Side-chain swaps in a minibinder against an OmpR/PhoB-type domain

The target is an OmpR/PhoB-type domain-containing protein from Pseudonocardiaceae, possibly just one domain of it.

Target sequence: MAAPLDLRAGTAPAPARLTVTVHLTAEAARVPLLAAQFAHALQQLGHHDDVHADVTVDSAPALGVVVPLPRRADRPLRVLRGARRVSWRGAEVELTRLEFDLLLFLAEHPDRVHRRHTLMREVWGTDYVSERTVDVHVRRVRSKVDPDAPLIRTVRGVGYQFDATDLISIEP

The 91-residue starting binder: SDEDEKKFLKVAFKMLDLVDELQALYFELAKSKTEKDYKALKAAMKVFKKKLKALIKEYGLVEDDAKEVEKMMDEILKMFMEDAKKVMAQQ

Backbone model:
């Protein structure tokens, strides 16, 4: 029988702690699924940098359940390529098609600074629009996601580079 | 100049605020797939064009900047029309 983990350890200058104890009565065959569903729901709390959550399941002696703890699997910026959806810290960010394509292109090619002309061809598919169109859309994407987050950095005289590689998960 | 750039950015951001309104109508069209919603989106695109031209005049954009804003508008409207037609073709 696995011992539960206790989230209440620690007394140094620390943020407030929340301990959640859930008591469920269910058919034994459903318990592992329900535990997984709770663990998944609580994992969304880890999308906030100031929130840390560990899950402990305290089962009855007749049925021992160990719930795998979700760890570092979730990034605060999630980009769902197929669904064309973006979320930041658990909240959906509504992007137009061009805004999504701009973000995705930069995020998929983070190793280099992209010139405005390159972004015009790769995202707009044309040289018809101006380079300032790129600038305006970069600013819009920053504003819609989080203007205080390191999302896209400007490299003066060169162009733009994705700056959130440690914060992003790109999913099919 | 700094003042000209400030005016350009303000108009461009107001244009993108209006685009978010078109995006909402597009989402309604994508859900309903009705001719009514298709016509509503097309009508809103005409209003958007008129509002943007009024913003350009109101803020007094220099000729080159006004042309750049109109180019952005044209590409955005082209995107909405292409996407709306694809939705209707799925019927």
């Amino acid at each position: 029988m696995a011992a539960p983990l206790d989230l209440r350890a620690g007394t140094a200058p620390a943020p407030a702690r929340l301990t959640v104890t859930v008591h469920l009565t269910a058919e034994a065959a459903r318990v592992p699924l329900l535990a997984a569903q709770f663990a998944h729901a609580l994992q969304q709390l880890g999308h906030h940098d100031d929130v840390h959550a560990d899950v402990t399941v305290d089962s009855a002696p007749a049925l021992g359940v160990v719930v795998p703890l979700p760890r570092r699997a979730d990034r605060p910026l999630r980009v769902l390529r197929g669904a064309r959806r973006v979320s930041w810290r658990g909240a959906e960010v509504e992007l137009t098609r061009l805004e999504f394509d701009l973000l995705l292109f930069l995020a998929e090619h983070p190793d280099r600074v992209h010139r405005r002309h390159t972004l015009m061809r790769e995202v707009w598919g044309t040289d018809y629009v101006s380079e300032r169109t790129v600038d305006v859309h970069v600013r819009r994407v920053r504003s819609k996601v989080d203007p205080d987050a390191p999302l896209i950095r400007t490299v003066r005289g060169v162009g733009y580079q994705f700056d959130a590689t440690d914060l992003i998960s790109i999913e099919p | 100049s700094d003042e000209d750039e400030k005016k350009f950015l303000k108009v461009a951001f107001k244009m993108l605020d209006l685009v978010d309104e078109l995006q909402a109508l597009y989402f309604e069209l994508a859900k309903s797939k009705t001719e009514k919603d298709y016509k509503a989106l097309k009508a809103a695109m005409k209003v958007f064009k008129k509002k943007l031209k009024a913003l350009i005049k109101e803020y007094g954009l220099v000729e080159d900047d006004a042309k750049e804003v109109e180019k952005m508008m044209d590409e955005i409207l082209k995107m909405f029309m292409e996407d709306a037609k694809k939705v209707m073709a799925q019927q």

The target's site combines basic helix residues (R97, R132, R139, R140, K144) with nonpolar ones (L98, W124, V136), bordered by loops carrying E94, T96, T126, Y128 and V129. The binder meets it with helices 1 and 3. Below, residues numbered 94 and above are the target's, and the rest are the binder's.

Structures and outcomes alike come from computer prediction, not measurement. Each mutant is made from and compared with the current lead, initially the starting binder.

What is the expected effect of L16F on binding?

Result: It is expected to weaken binding. In helix 1, L16 rests against the target's R140. With phenylalanine, the binder cannot be placed reliably, which suggests that the ring is too bulky here.

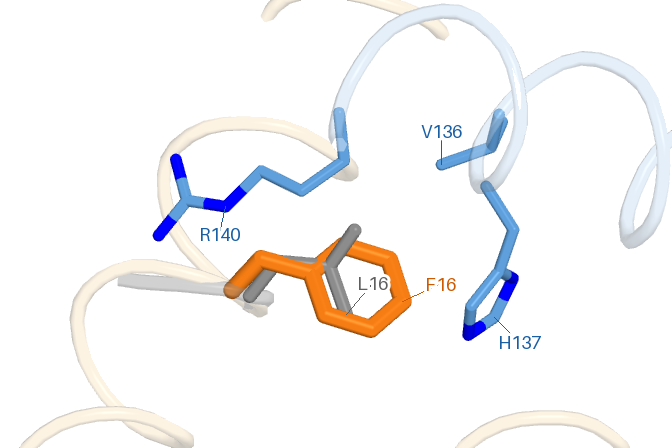
L16F overlaid on the lead's pose, with the old side chain gray, the new one orange and target residues V136, H137 and R140 blue. Dashes in these pictures mark polar contacts in a single prediction; some don't hold up in repeat predictions, and the text doesn't count them.

Do F8W and M72S together leave the target more firmly bound in the prediction?

Result: No, less firmly. F8 lies against the target's R132 and V136, and M72 against T133. Enlarging the ring while trading methionine for a small polar group leaves no dependable binding arrangement, and neither swap can be blamed alone.

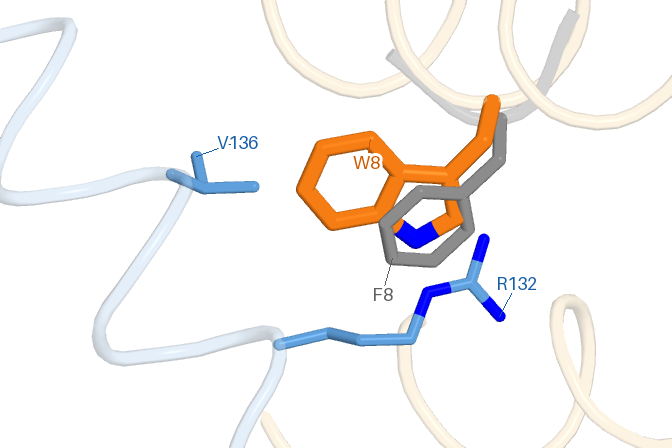
F8W overlaid on the lead's pose, beside target residues R132 and V136.

Would E75Y be predicted to mature affinity?

Result: Yes, predicted affinity rises greatly, and this mutant becomes the current lead. In helix 3, glutamate touches only the target's V129. Tyrosine keeps that contact, reaches L98, W124 and T126, and hydrogen bonds to the W124 backbone. An aromatic ring probably suits this largely nonpolar patch better than a charge does. Elsewhere, D74 gains a hydrogen bond to Y128, while E68 loses its packing against S130, and D83 its packing against R97.

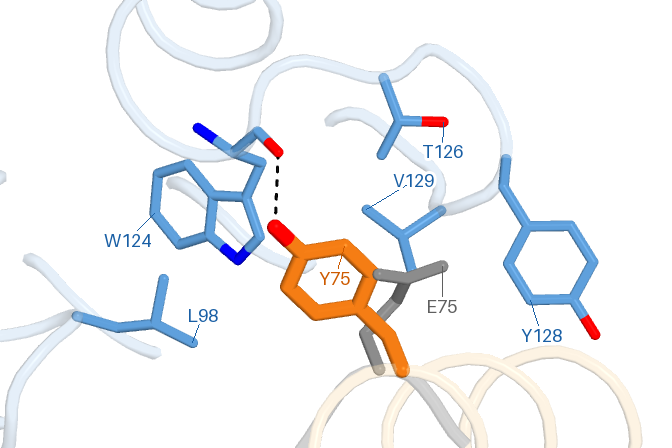
E75Y among target residues L98, W124, T126, Y128 and V129.

How are F27K and Y75F together expected to affect binding?

Result: They are expected to enhance it, and both carry forward into the current lead. F27 has no consistent target partner, whereas lysine forms a salt bridge with E94. F75 retains L98, W124 and T126 but gives up V129 and the hydrogen bond, and F13 loses touch with V136. The tyrosine hydroxyl thus seems dispensable, although the gain cannot be assigned to either swap.

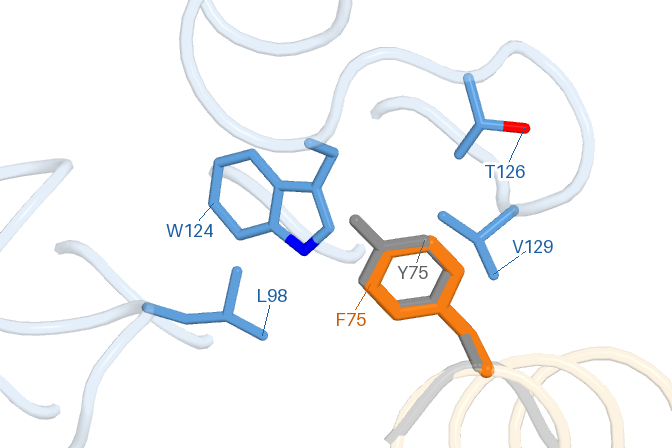
Y75F among target residues L98, W124, T126 and V129.

Is the target modelled as more firmly held with L16V?

Result: No, far less firmly. In the current lead, L16 touches the target's V136 and R140, and its backbone hydrogen bonds to R140. Valine leaves the binder's placement uncertain. Being shorter and branched nearer the backbone, it may fill the space poorly and suit the helix less well.

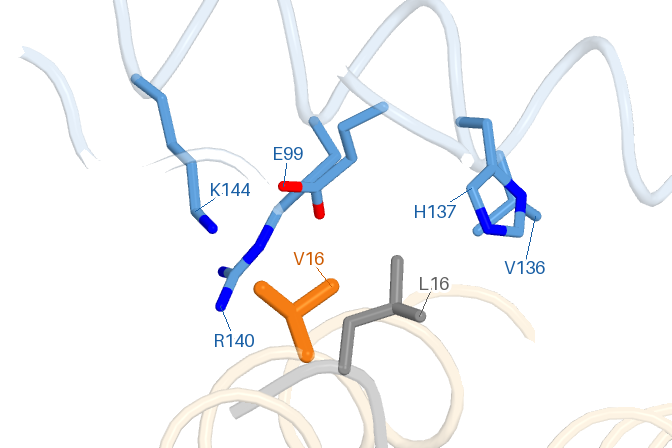
L16V overlaid on the lead's pose, near target residues V136, H137 and R140.

Would M79Y count as affinity-maturing in the prediction?

Result: No, predicted affinity stays about flat, so M79 remains. Methionine and tyrosine both lie against the target's R97 and L98. The position appears to have room for a ring, but the ring finds no new partner.

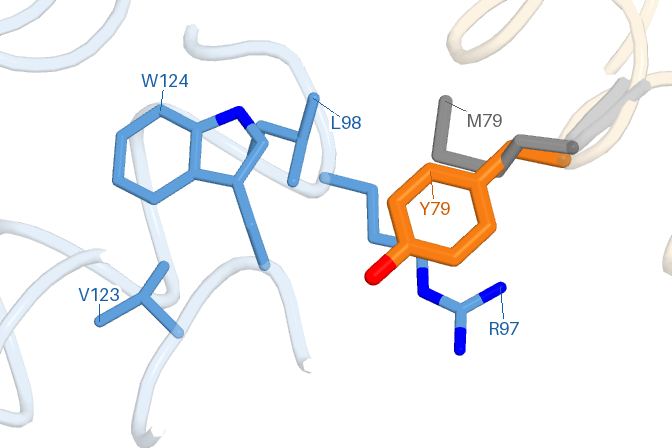
M79Y beside target residues R97, L98, V123 and W124.

What is F13Y expected to do to binding?

Result: It is expected to diminish binding sharply. F13 rests against the target's R139 and R140. Tyrosine instead touches V136 and R139 and hydrogen bonds to R139, while L9 loses R139 and L16 gains H137. These contacts do not readily explain so large a drop, but they show that an added hydrogen bond need not improve a design.

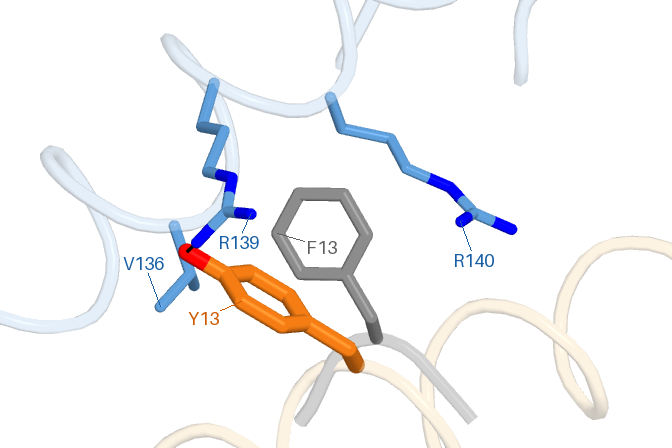
F13Y beside target residues V136, R139 and R140.

Does F8H give a firmer predicted hold on the target?

Result: No, a much looser one. F8 sits against the target's R132, and with histidine no trustworthy complex emerges. A phenyl ring can interact favorably with arginine, and the smaller, more polar histidine may be a poor substitute.

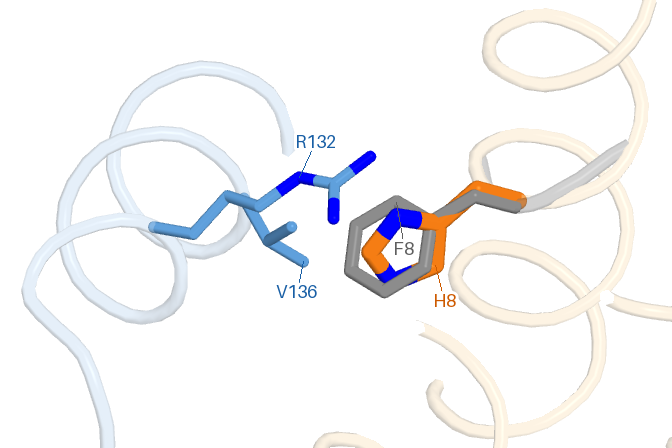
F8H overlaid on the lead's pose, beside target residues R132 and V136.

Would L16T with F75Q be expected to mature affinity?

Result: No, computed affinity erodes severely. L16 covers the target's V136 and R140, and F75 covers L98, W124 and T126. With both made polar, the binder has no clear seat. Loss of nonpolar contact is a likely cause, though each swap's share is unknown.

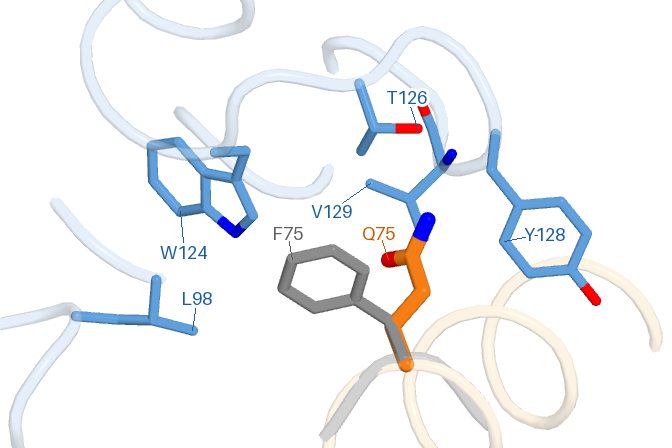
F75Q overlaid on the lead's pose, near target residues L98, W124 and T126.

What effect on binding is expected from D83Y?

Result: Binding is expected to weaken greatly. D83 forms a salt bridge with the target's R97. Tyrosine removes the charge and adds bulk, and the resulting complex is too uncertain to interpret.

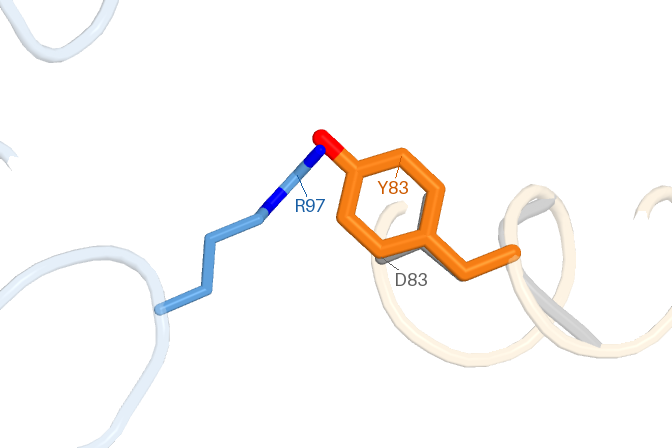
D83Y overlaid on the lead's pose, beside target residue R97.

Is D83Q predicted to bind the target more firmly than the current lead does?

Result: No, far less firmly. Glutamine is polar but neutral, so it cannot keep the salt bridge to R97, and the binder's position is again in doubt. Two such different replacements faring poorly suggests that the negative charge matters.

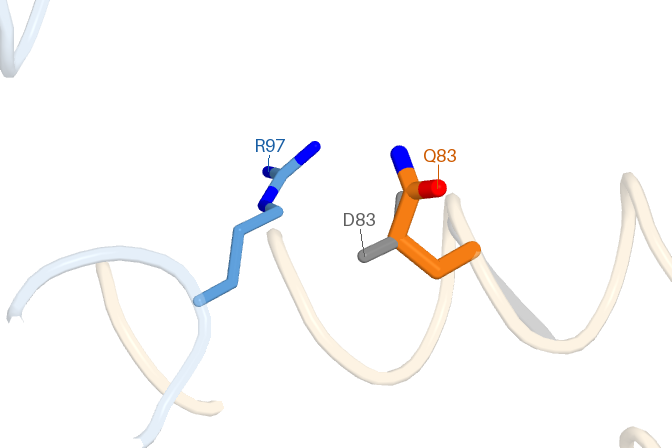
D83Q overlaid on the lead's pose, beside target residue R97.

Would D20E with F75M raise computed affinity?

Result: No, computed affinity falls steeply. D20 pairs with the target's R140 and K144 while sitting near the like-charged E99, and F75 occupies the W124 patch. The mutant has no reliable docking arrangement. The longer glutamate may misplace its charge, methionine may lack the flat surface the patch favors, or both.

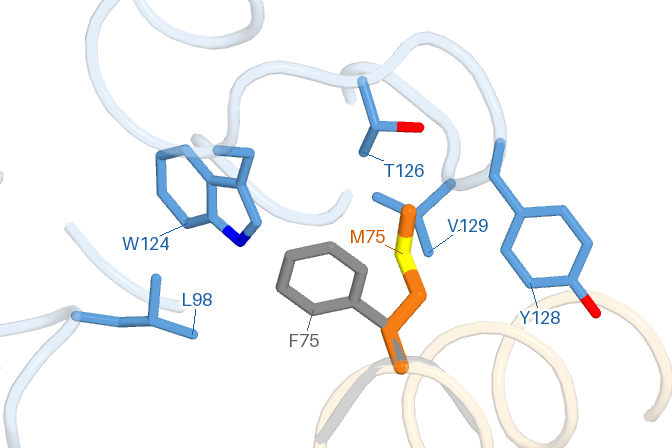
F75M overlaid on the lead's pose, near target residues L98, W124 and T126.

How is binding expected to respond to E5K with Q23D?

Result: It is expected to diminish greatly. E5 forms a salt bridge with the target's R132, and Q23 touches T96. Lysine might repel R132, and aspartate might fall short of T96, but the mutant's contacts cannot be read with confidence and neither swap is tested alone.

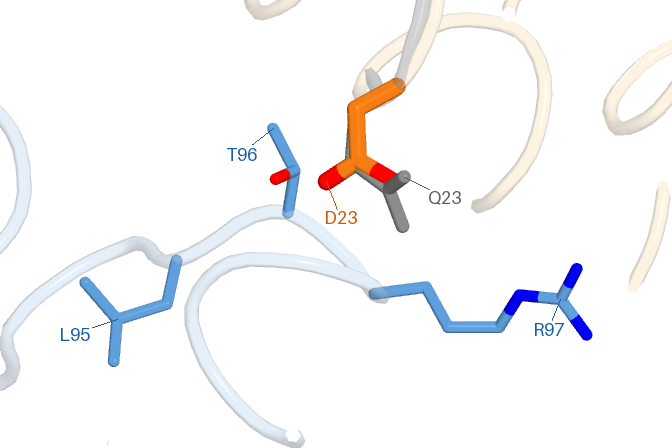
Q23D overlaid on the lead's pose, beside target residues L95, T96 and R97.

Do L16F and M72F tighten the modelled grip on the target?

Result: No, they loosen it greatly. Rings replace the side chains that meet the target's V136 and R140 (L16) and T133 (M72), and no convincing fit is found. L16F alone sets back the starting binder, so it plausibly contributes here, while the role of M72F is unresolved.

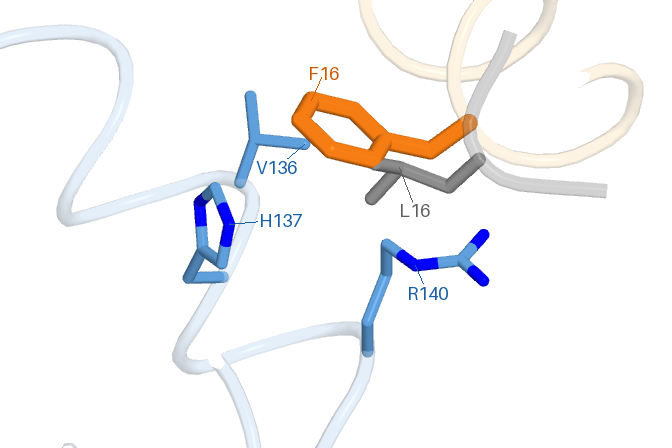
L16F beside target residues V136, H137 and R140.

Would F8S with L16K be predicted to mature affinity?

Result: No, predicted affinity drops heavily. Serine removes the ring that meets the target's R132, and lysine brings a positive charge to the position facing V136 and R140. Lost packing and repulsion are both plausible causes, though the binder's placement is too doubtful to tell.

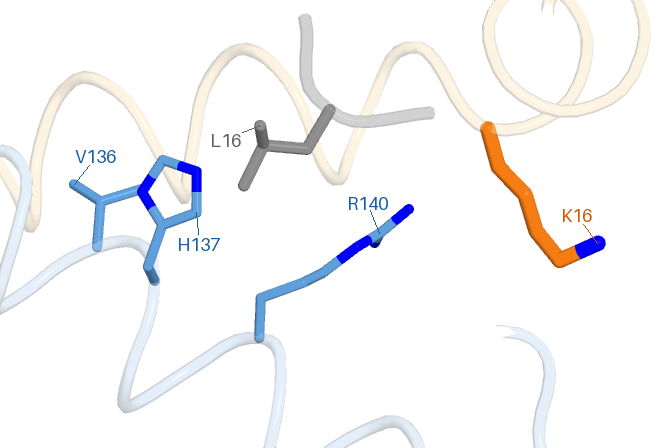
L16K overlaid on the lead's pose, beside target residues V136, H137 and R140.

The best design overall comes from E75Y followed by F27K with Y75F, so it differs from the start by F27K and E75F. It is predicted to bind far better than the starting binder, and its interface is modelled with confidence.

Final sequence: SDEDEKKFLKVAFKMLDLVDELQALYKELAKSKTEKDYKALKAAMKVFKKKLKALIKEYGLVEDDAKEVEKMMDFILKMFMEDAKKVMAQQ

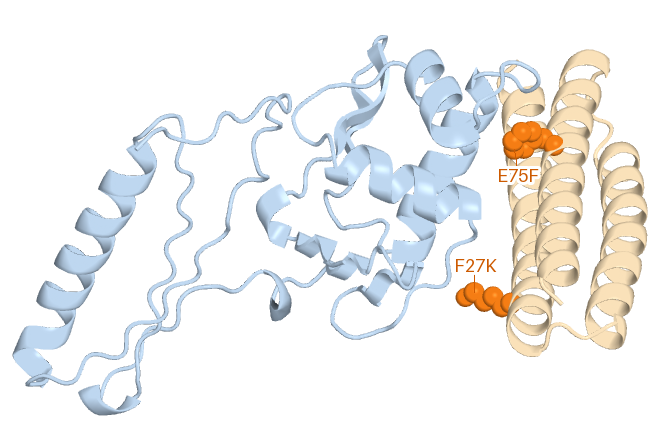
The final complex, with the target pale blue, the binder pale orange and the side chains changed by F27K and E75F as orange spheres.

What does this target want from a binder? The predictions favor an aromatic ring at binder position 75, against the target's L98, W124 and T126. Tyrosine there gives a large gain by itself, and phenylalanine does better still when combined with K27, which pairs with the target's E94. Nearby, position 79 accepts methionine or tyrosine.

Along helix 1, they favor closely matched nonpolar side chains: F8 against the target's R132, F13 against R139 and R140, and L16 against V136 and R140. Around these, binder acids answer the target's positive charges, with E5, D65 and E68 at R132, D17 at R140, D20 at R140 and K144, and D83 at R97. Of these acids, only D83 is tested alone.

The predictions argue against neutralizing D83, putting more polar rings at positions 8 and 13, or replacing L16 with a larger or smaller side chain. Even swaps as conservative as L16V and F13Y carry a large predicted cost.